A nanobody against an Enterococcus uracil-DNA glycosylase-like protein

The starting design was a nanobody that sat across a loop and neighbouring helices of a uracil-DNA glycosylase-like domain-containing protein from Enterococcus, touching it with all three CDRs.

The target's sequence: MKITVRDELATYIQENYSEECNELLEYLPAHQLNTQSIKAIMLNEIAAPTPEDDFYSDQELSYYMETTVQLFEEAGFPIKRVEELLNAGIYITNVVKTPSVSGKIQPADIDHYLPLLQRELSLFPDAKVWMLMGDVARKAVNRISKQETNKNALPATSTYKLRHQENYFKEIRLLPAYIMTGKNLKIEKSKRVMSAEEISKMLQIIKE

The starting binder's sequence: EVQLVESGGGLVQAGGSLRLSCVASGIDVEDAILAWYRQPPGNERDWVATIFNELLLYADSVKGRFTVSRDNAKNTLYLQMNSLEPEDTATYYCWDVLRKIWGQGTLVTVSS

This is the structural model for those sequences.
């Protein structure tokens, strides 16, 4: 089914997030997608400070996409823009749908946007893998899992340990990863190597 | 054991065409993510094209002139190169993205 995510979620946002509606819609992609072609979801922690800096910016290469492009190239699958990511069957989004005023993400921020996130994730029923970029993404997935199955999907431990385990939410493979976004490329060399390895694993799962 | 073997390189005049082949063994090309890279004399390897399921990705320098494809029955990846330019002179390599395996390369020389 071909959709535009912004249009598909607009009524729900208007009804349940009325005070934030305009801001939320600006962060959502206006690209036309075949929902059944999306096989992987990359889940980042929080929306960029402005929509122009976020993944679906009209800019040729937004701040959030700079590191993503580099890591995909390091994984051996060069992409240049978010449209190529979507065409490869990879949807990217944020847990916290608007930027934080304080610069810190609170548990209440996760809870506030969780119903919208769940609705967004449900648009892609054929996704085989969710890549969880950072602790906030892991916490969001555990909240979803707790609501739906009464159990957390992931243990409370580091990305370094979790990346060596096979974890699932229902039939969806969960890939814990480091945060891959930011204006100043906050990734250390060893974390870049591990992030590229996780991207390679995601691509393998999509392929099979 | 996985192997990739390139062939089809040679000398060609500018404006001409050439088709490169990469025969795989130990894997099925249908189940792989495969790419072409090239190494110009005295330079590093540059990405050329990738095939991933039905998705075809090209470097800007070759877009519109080169076409990547595969023949699953022959277990072969192809690179069709049209409108060749002297700057396309390089050794061309087949690459398995996930297994990180290179072929031995095939030399393409484009004369002016």
């Amino acid at each position: 089914m071909k959709i535009t995510v912004r249009d598909e979620l607009a009524t729900y946002i208007q009804e349940n997030y009325s005070e934030e509606c305009n801001e939320l819609l600006e962060y959502l992609p206006a690209h036309q997608l075949n929902t059944q072609s999306i096989k992987a979801i990359m889940l980042n922690e929080i929306a960029a400070p402005t929509p122009e800096d976020d993944f679906y910016s009209d800019q040729e290469l937004s701040y959030y996409m700079e590191t993503t492009v580099q890591l995909f190239e390091e994984a051996g699958f060069p992409i240049k823009r978010v449209e190529e990511l979507l065409n490869a069957g990879i949807y990217i989004t944020n847990v916290v749908k608007t930027p934080s005023v304080s610069g810190k993400i609170q548990p209440a921020d996760i809870d506030h946007y969780l119903p919208l996130l769940q609705r967004e994730l449900s648009l892609f029923p054929d996704a085989k893998v969710w890549m969880l970029m950072g602790d906030v993404a892991r916490k969001a997935v555990n909240r979803i899992s707790k609501q739906e199955t009464n159990k957390n999907a992931l243990p409370a431990t580091s990305t370094y340990k979790l990346r060596h385990q096979e974890n699932y939410f229902k039939e969806i493979r969960l890939l814990p990863a480091y945060i891959m976004t930011g204006k100043n490329l906050k990734i250390e060399k060893s974390k870049r190597v591990m992030s590229a390895e996780e991207i390679s694993k995601m691509l393998q799962i999509i392929k099979e | 054991e996985v192997q990739l073997v390139e062939s089809g390189g040679g000398l060609v005049q500018a404006g001409g065409s050439l088709r490169l082949s990469c025969v795989a063994s130990g894997i099925d090309v249908e189940d792989a993510i495969l790419a072409w890279y090239r190494q110009p004399p005295g330079n590093e390897r540059d990405w050329v094209a990738t095939i991933f399921n039905e998705l075809l990705l090209y470097a800007d320098s070759v877009k519109g002139r080169f076409t990547v494809s595969r023949d699953n029955a022959k277990n072969t990846l192809y690179l069709q190169m049209n409108s060749l330019e002297p700057e396309d002179t390089a050794t061309y390599y087949c690459w398995d993205v996930l297994r990180k395996i290179w072929g031995q390369g095939t030399l393409v020389t484009v004369s002016s």

Every structure and outcome here was computed, and none was measured in a laboratory. Numbering runs sequentially along each chain, without an antibody scheme.

The binder's Ile33, Thr50, Phe52 and Leu57 gathered around target Phe77, and its framework Trp47 rested on target Pro78. CDR2 also reached target Asn87 and Ala88, while CDR1 and CDR3 met the target helix carrying Leu203, Gln204 and Lys207.

The first candidate was Leu55→Met + Leu57→Arg, in CDR2. Leu55 had touched target Asn87 and Ala88, and Leu57 target Phe77 and Glu84. One would expect this variant to bind far more weakly than the starting design, our baseline. No reliable pose emerged, perhaps because charged arginine replaced a hydrophobic contact.

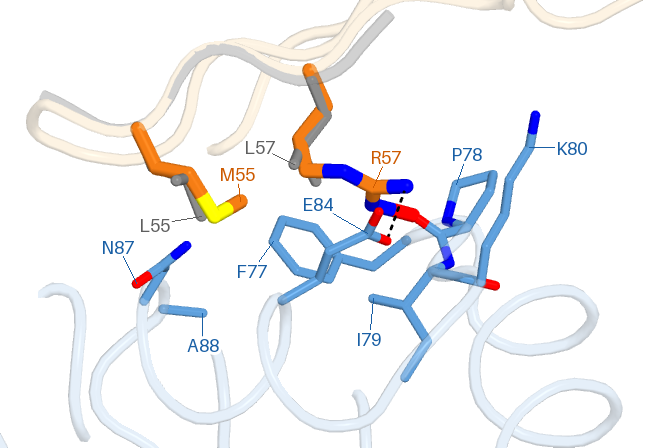
Leu55→Met + Leu57→Arg near target Phe77, Glu84 and Ala88, with old side chains gray, new ones orange and target residues blue. Dashes in these pictures mark polar contacts in a single prediction; the discussion ignores those that don't recur across predictions.

Next came Asp31→Thr + Phe52→Trp + Lys100→His. Asp31 had lain near the like-charged target Glu208, Phe52 against target Phe77, Ala88, Ile206 and Lys207, and Lys100 had grazed target Ala75 and Ser200. With these mutations, predicted affinity was far lower. The binder could not be placed with confidence; tryptophan may have been too bulky for that site.

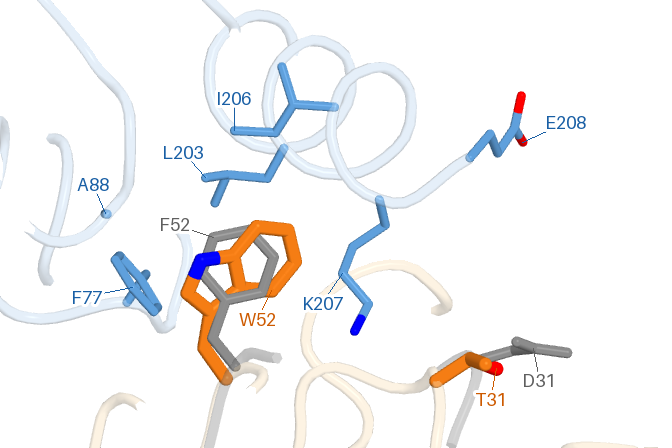
Phe52→Trp + Asp31→Thr near target Phe77, Lys207 and Glu208.

Leu55→Arg + Leu98→Ser replaced the CDR2 leucine on target Asn87 and Ala88 and the CDR3 leucine on target Leu203 and Gln204. The modelled grip loosened greatly. No convincing complex formed, plausibly because two hydrophobic contacts turned polar at once.

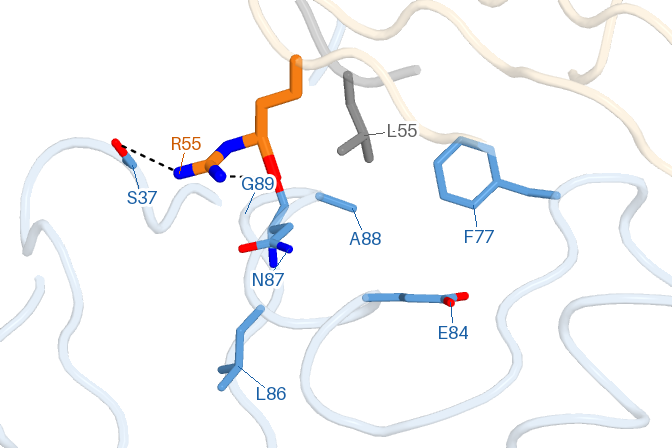
Leu55→Arg near target Glu84, Asn87 and Ala88.

Ala32→Ser + Phe52→Met + Leu55→Phe changed an alanine grazing target Lys207, the ring between target Phe77 and Lys207, and the leucine on target Asn87 and Ala88. The result was predicted to be a superior binder and became the baseline. Phe55 covered target Phe77 and Glu84 as well as Asn87 and Ala88, and binder Leu57 gained target Ile79. Met52 kept target Phe77 and Ala88, while Ser32 remained peripheral. Flexible methionine may have made room for a better-placed ring, though no mutation was tested alone.

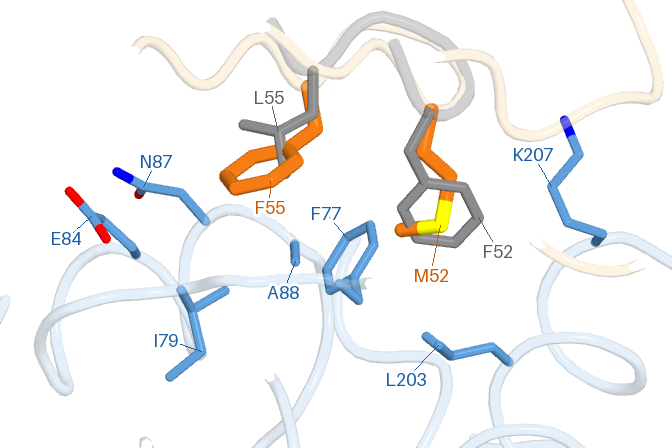
Phe52→Met + Leu55→Phe near target Phe77, Glu84 and Ala88.

Ser32→Ala + Met52→Leu altered the serine skimming target Lys207 and the methionine on target Phe77 and Ala88. Judged against the new baseline, it conferred greatly diminished predicted binding. Ala32 made a backbone hydrogen bond to target Lys207, but Leu52 traded target Ala88 for Lys207, and binder Arg70 approached that lysine's like charge. Branched leucine may have fitted less well than methionine.

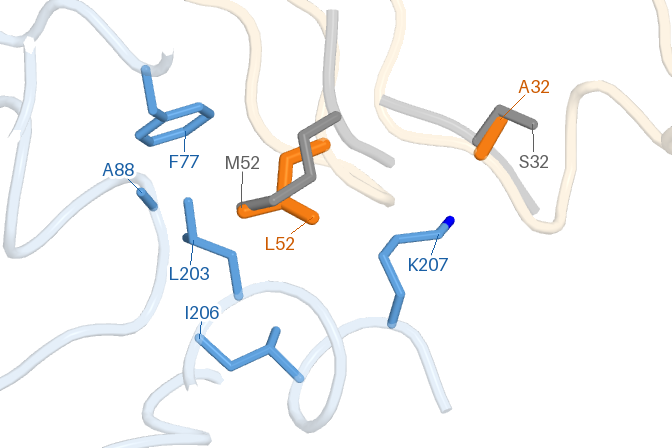
Met52→Leu + Ser32→Ala near target Phe77, Ala88 and Lys207.

Ser32→Tyr + Met52→Ile + Phe55→Leu changed those same residues and the ring spanning target Phe77, Glu84, Asn87 and Ala88. Its computed affinity came out far behind. No pose was trustworthy, and reshaping both side chains over target Phe77 and Ala88 may have spoiled their fit.

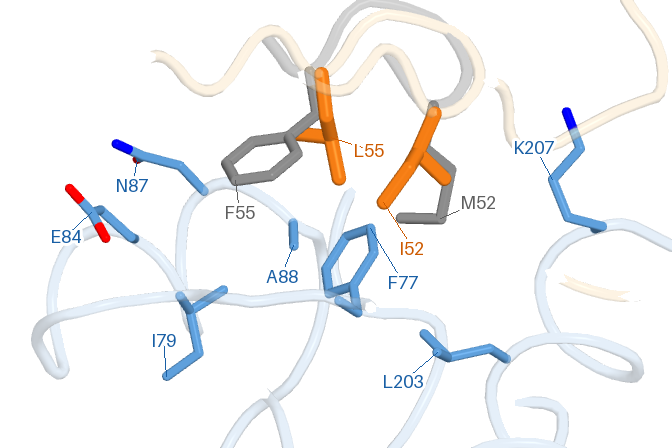
Phe55→Leu + Met52→Ile near target Phe77, Asn87 and Ala88.

In CDR1, Asp31→Ser + Ile33→Arg replaced an aspartate now grazing target Lys207 and an isoleucine nestled against target Phe77, Leu203 and Lys207. One would expect much weaker binding. The binder found no dependable position, probably because arginine brought positive charge into a hydrophobic patch beside a lysine.

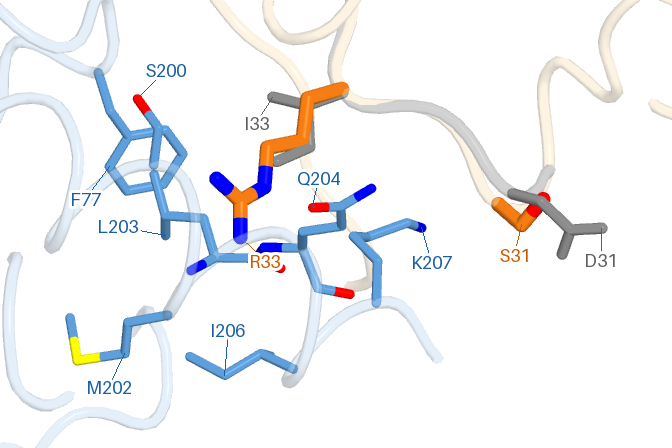
Ile33→Arg + Asp31→Ser near target Phe77, Leu203 and Lys207.

Asp28→Ile + Phe55→Leu removed an aspartate with no lasting target contact and the ring over target Phe77, Glu84, Asn87 and Ala88. Predicted affinity was lower. Leu55 reached only target Asn87 and Ala88, and binder Leu57 lost target Ile79, although binder Asn53 settled against target Lys207. Since Ile28 also made no steady contact, losing the ring was the likelier cause.

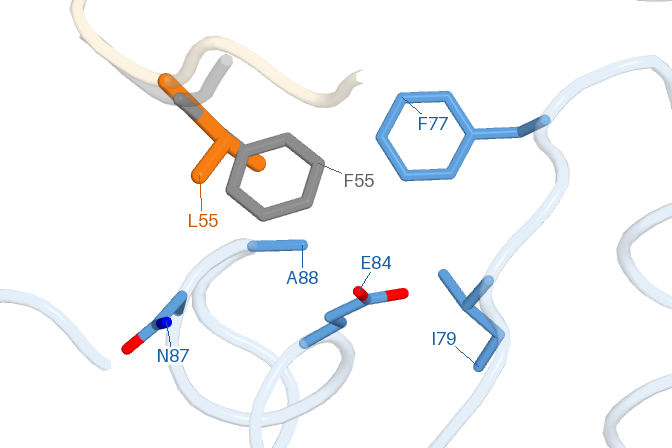
Phe55→Leu near target Phe77, Glu84, Asn87 and Ala88.

Asp31→Leu + Thr50→Arg + Phe55→Asn changed the aspartate near target Lys207 and two CDR2 residues resting on target Phe77. The computed grip loosened sharply, leaving no credible pose. Arginine may have crowded the target's ring, while small, polar asparagine would have covered it poorly.

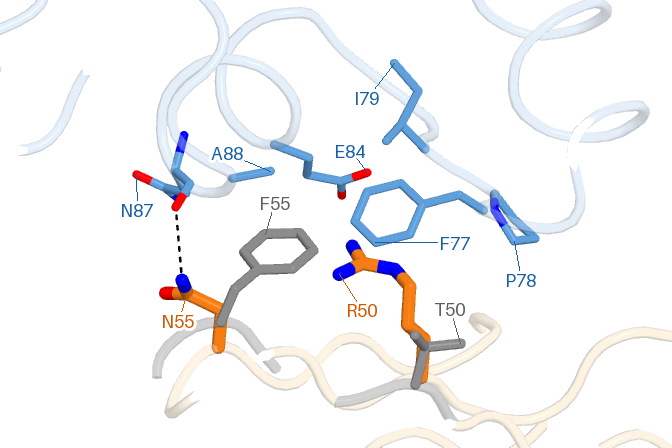
Phe55→Asn + Thr50→Arg near target Phe77, Pro78 and Glu84.

Thr50→Ser + Leu98→Gly trimmed the threonine on target Phe77 and the leucine now on target Ser200 and Gln204. This was predicted to be a far inferior binder. Its placement was uncertain; glycine may have cost both packing and CDR3 rigidity, and serine lacked threonine's methyl group.

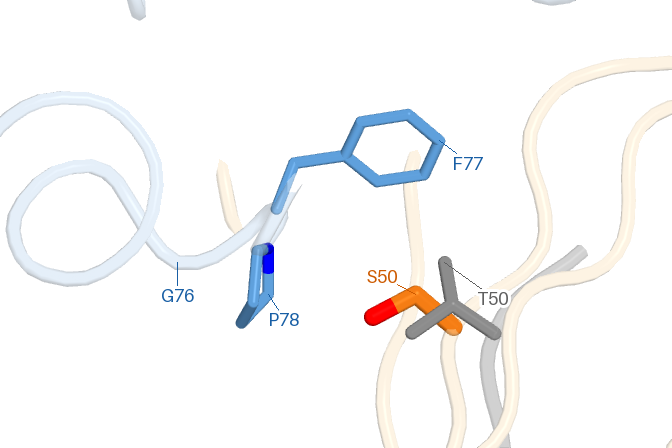
Thr50→Ser near target Gly76, Phe77 and Pro78.

Asp31→Ser + Thr50→Ser + Val97→Phe changed residues beside target Lys207, Phe77 and Gly76, respectively. Against the baseline, it conferred diminished modelled binding. The serines kept the old contacts, Phe97 added target Ala75, Ser200 and Leu203, and binder Asn53 and Phe55 also gained packing, while binder Leu98 lost target Ser200. These mostly richer contacts did not explain the result.

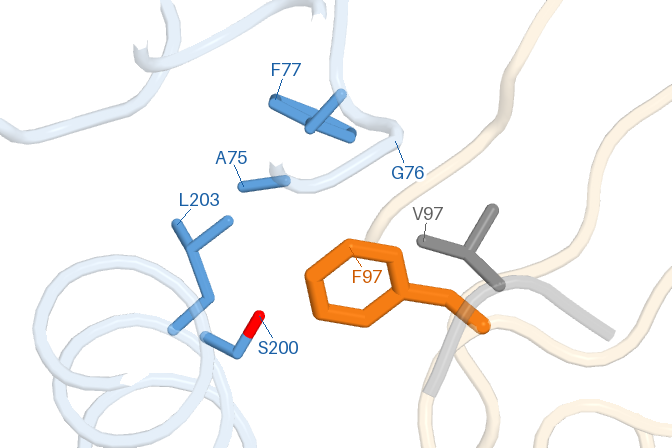
Val97→Phe near target Ala75, Gly76, Ser200 and Leu203.

Ile33→Ser + Phe55→Pro replaced two side chains on target Phe77, one also reaching target Leu203 and the other target Ala88. Predicted affinity came out far behind. No clear binding mode remained, presumably because much of the hydrophobic cover was gone; proline may also have distorted CDR2.

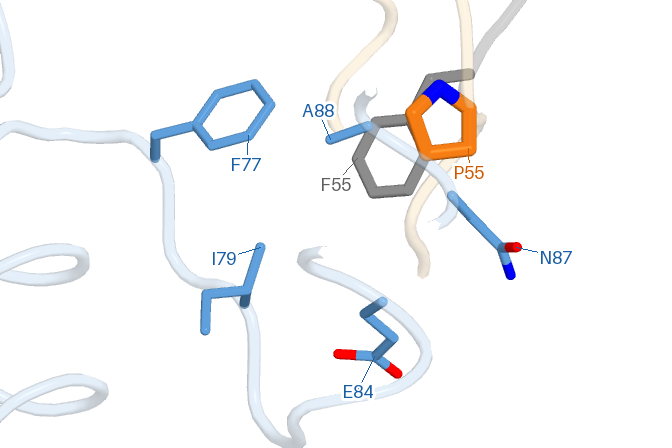
Phe55→Pro near target Phe77, Glu84 and Ala88.

Asp31→Gln + Ser32→Trp changed two CDR1 residues that only brushed target Lys207. One would expect this variant to bind far more weakly. Both replacements still just brushed that lysine, so the contacts offered no explanation.

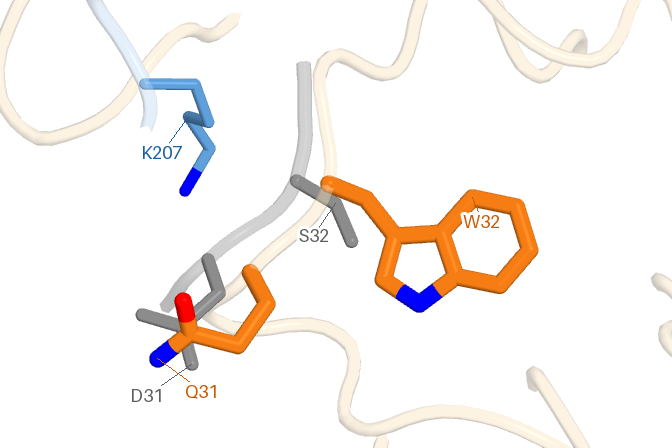
Asp31→Gln + Ser32→Trp near target Lys207.

Asp28→Thr + Asn53→Asp changed the aspartate without a steady partner and a CDR2 asparagine lightly touching target Lys207. With both in the sequence, predicted affinity was higher, and this became the baseline. Asp53 formed a salt bridge with target Lys207, whereas Thr28 had no stable contact. The likely gain came from pairing opposite charges with almost no change in side-chain shape.

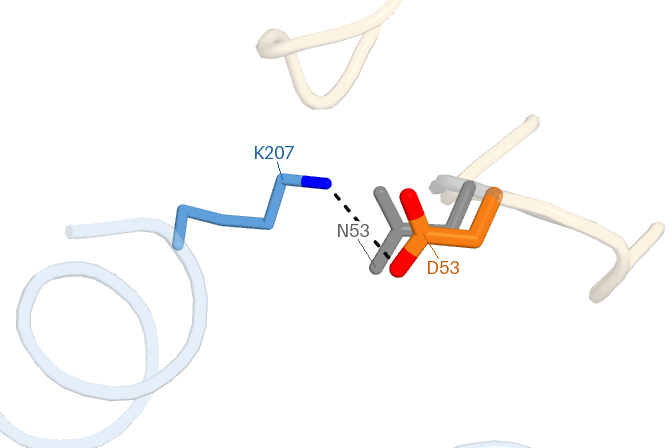
Asn53→Asp near target Lys207.

Asp31→Gly + Leu57→Ile altered the aspartate skimming target Lys207 and the leucine on target Ile79 and Glu84. The modelled grip loosened, and the baseline stood. Both replacements kept those contacts, and target Lys80 gained a backbone hydrogen bond with binder Tyr58 and a salt bridge with binder Asp60. The contacts left the loss unexplained, though glycine may have made CDR1 too flexible.

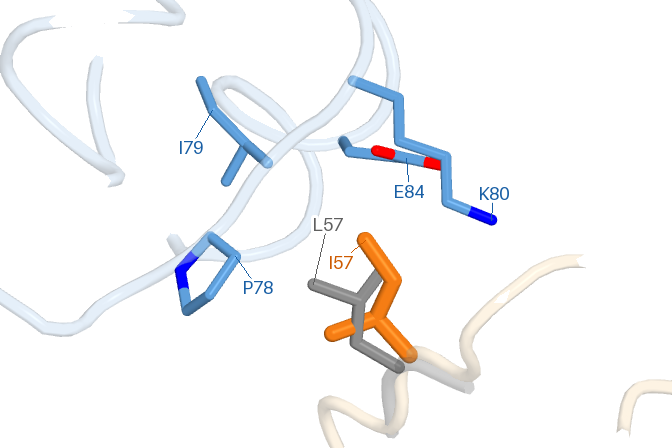
Leu57→Ile near target Ile79, Lys80 and Glu84.

The best design overall carried Asp28→Thr + Ala32→Ser + Phe52→Met + Asn53→Asp + Leu55→Phe. It was predicted to bind far better than the start, with a confidently modelled interface.

Its sequence: EVQLVESGGGLVQAGGSLRLSCVASGITVEDSILAWYRQPPGNERDWVATIMDEFLLYADSVKGRFTVSRDNAKNTLYLQMNSLEPEDTATYYCWDVLRKIWGQGTLVTVSS

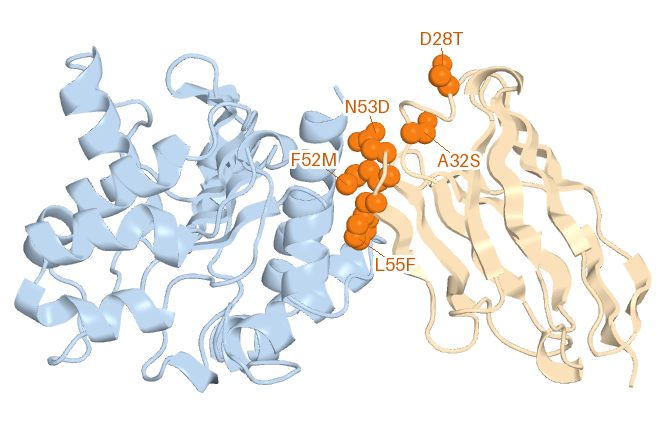
The whole final complex, with the target pale blue, the binder pale orange and side chains that differ from the start as orange spheres.

What, then, did this target want? The predictions favored close, largely hydrophobic packing around its Phe77, supplied by the binder's Ile33, compact Thr50, flexible Met52 and aromatic Phe55. They also favored an acidic residue at binder position 53, facing target Lys207. Around that centre, the best binder kept Trp47 on target Pro78, Leu57 on target Ile79 and Glu84, Val97 on target Gly76, and Leu98 on target Leu203 and Gln204.

They disfavored candidates that put arginine into the packed surface, shrank binder residues 33, 50, 55 or 98, or placed bulky rings at 32 or branched side chains at 52. Extra contacts alone were no guarantee of better predicted binding, and because mutations always came in groups, each single-position preference remained an inference.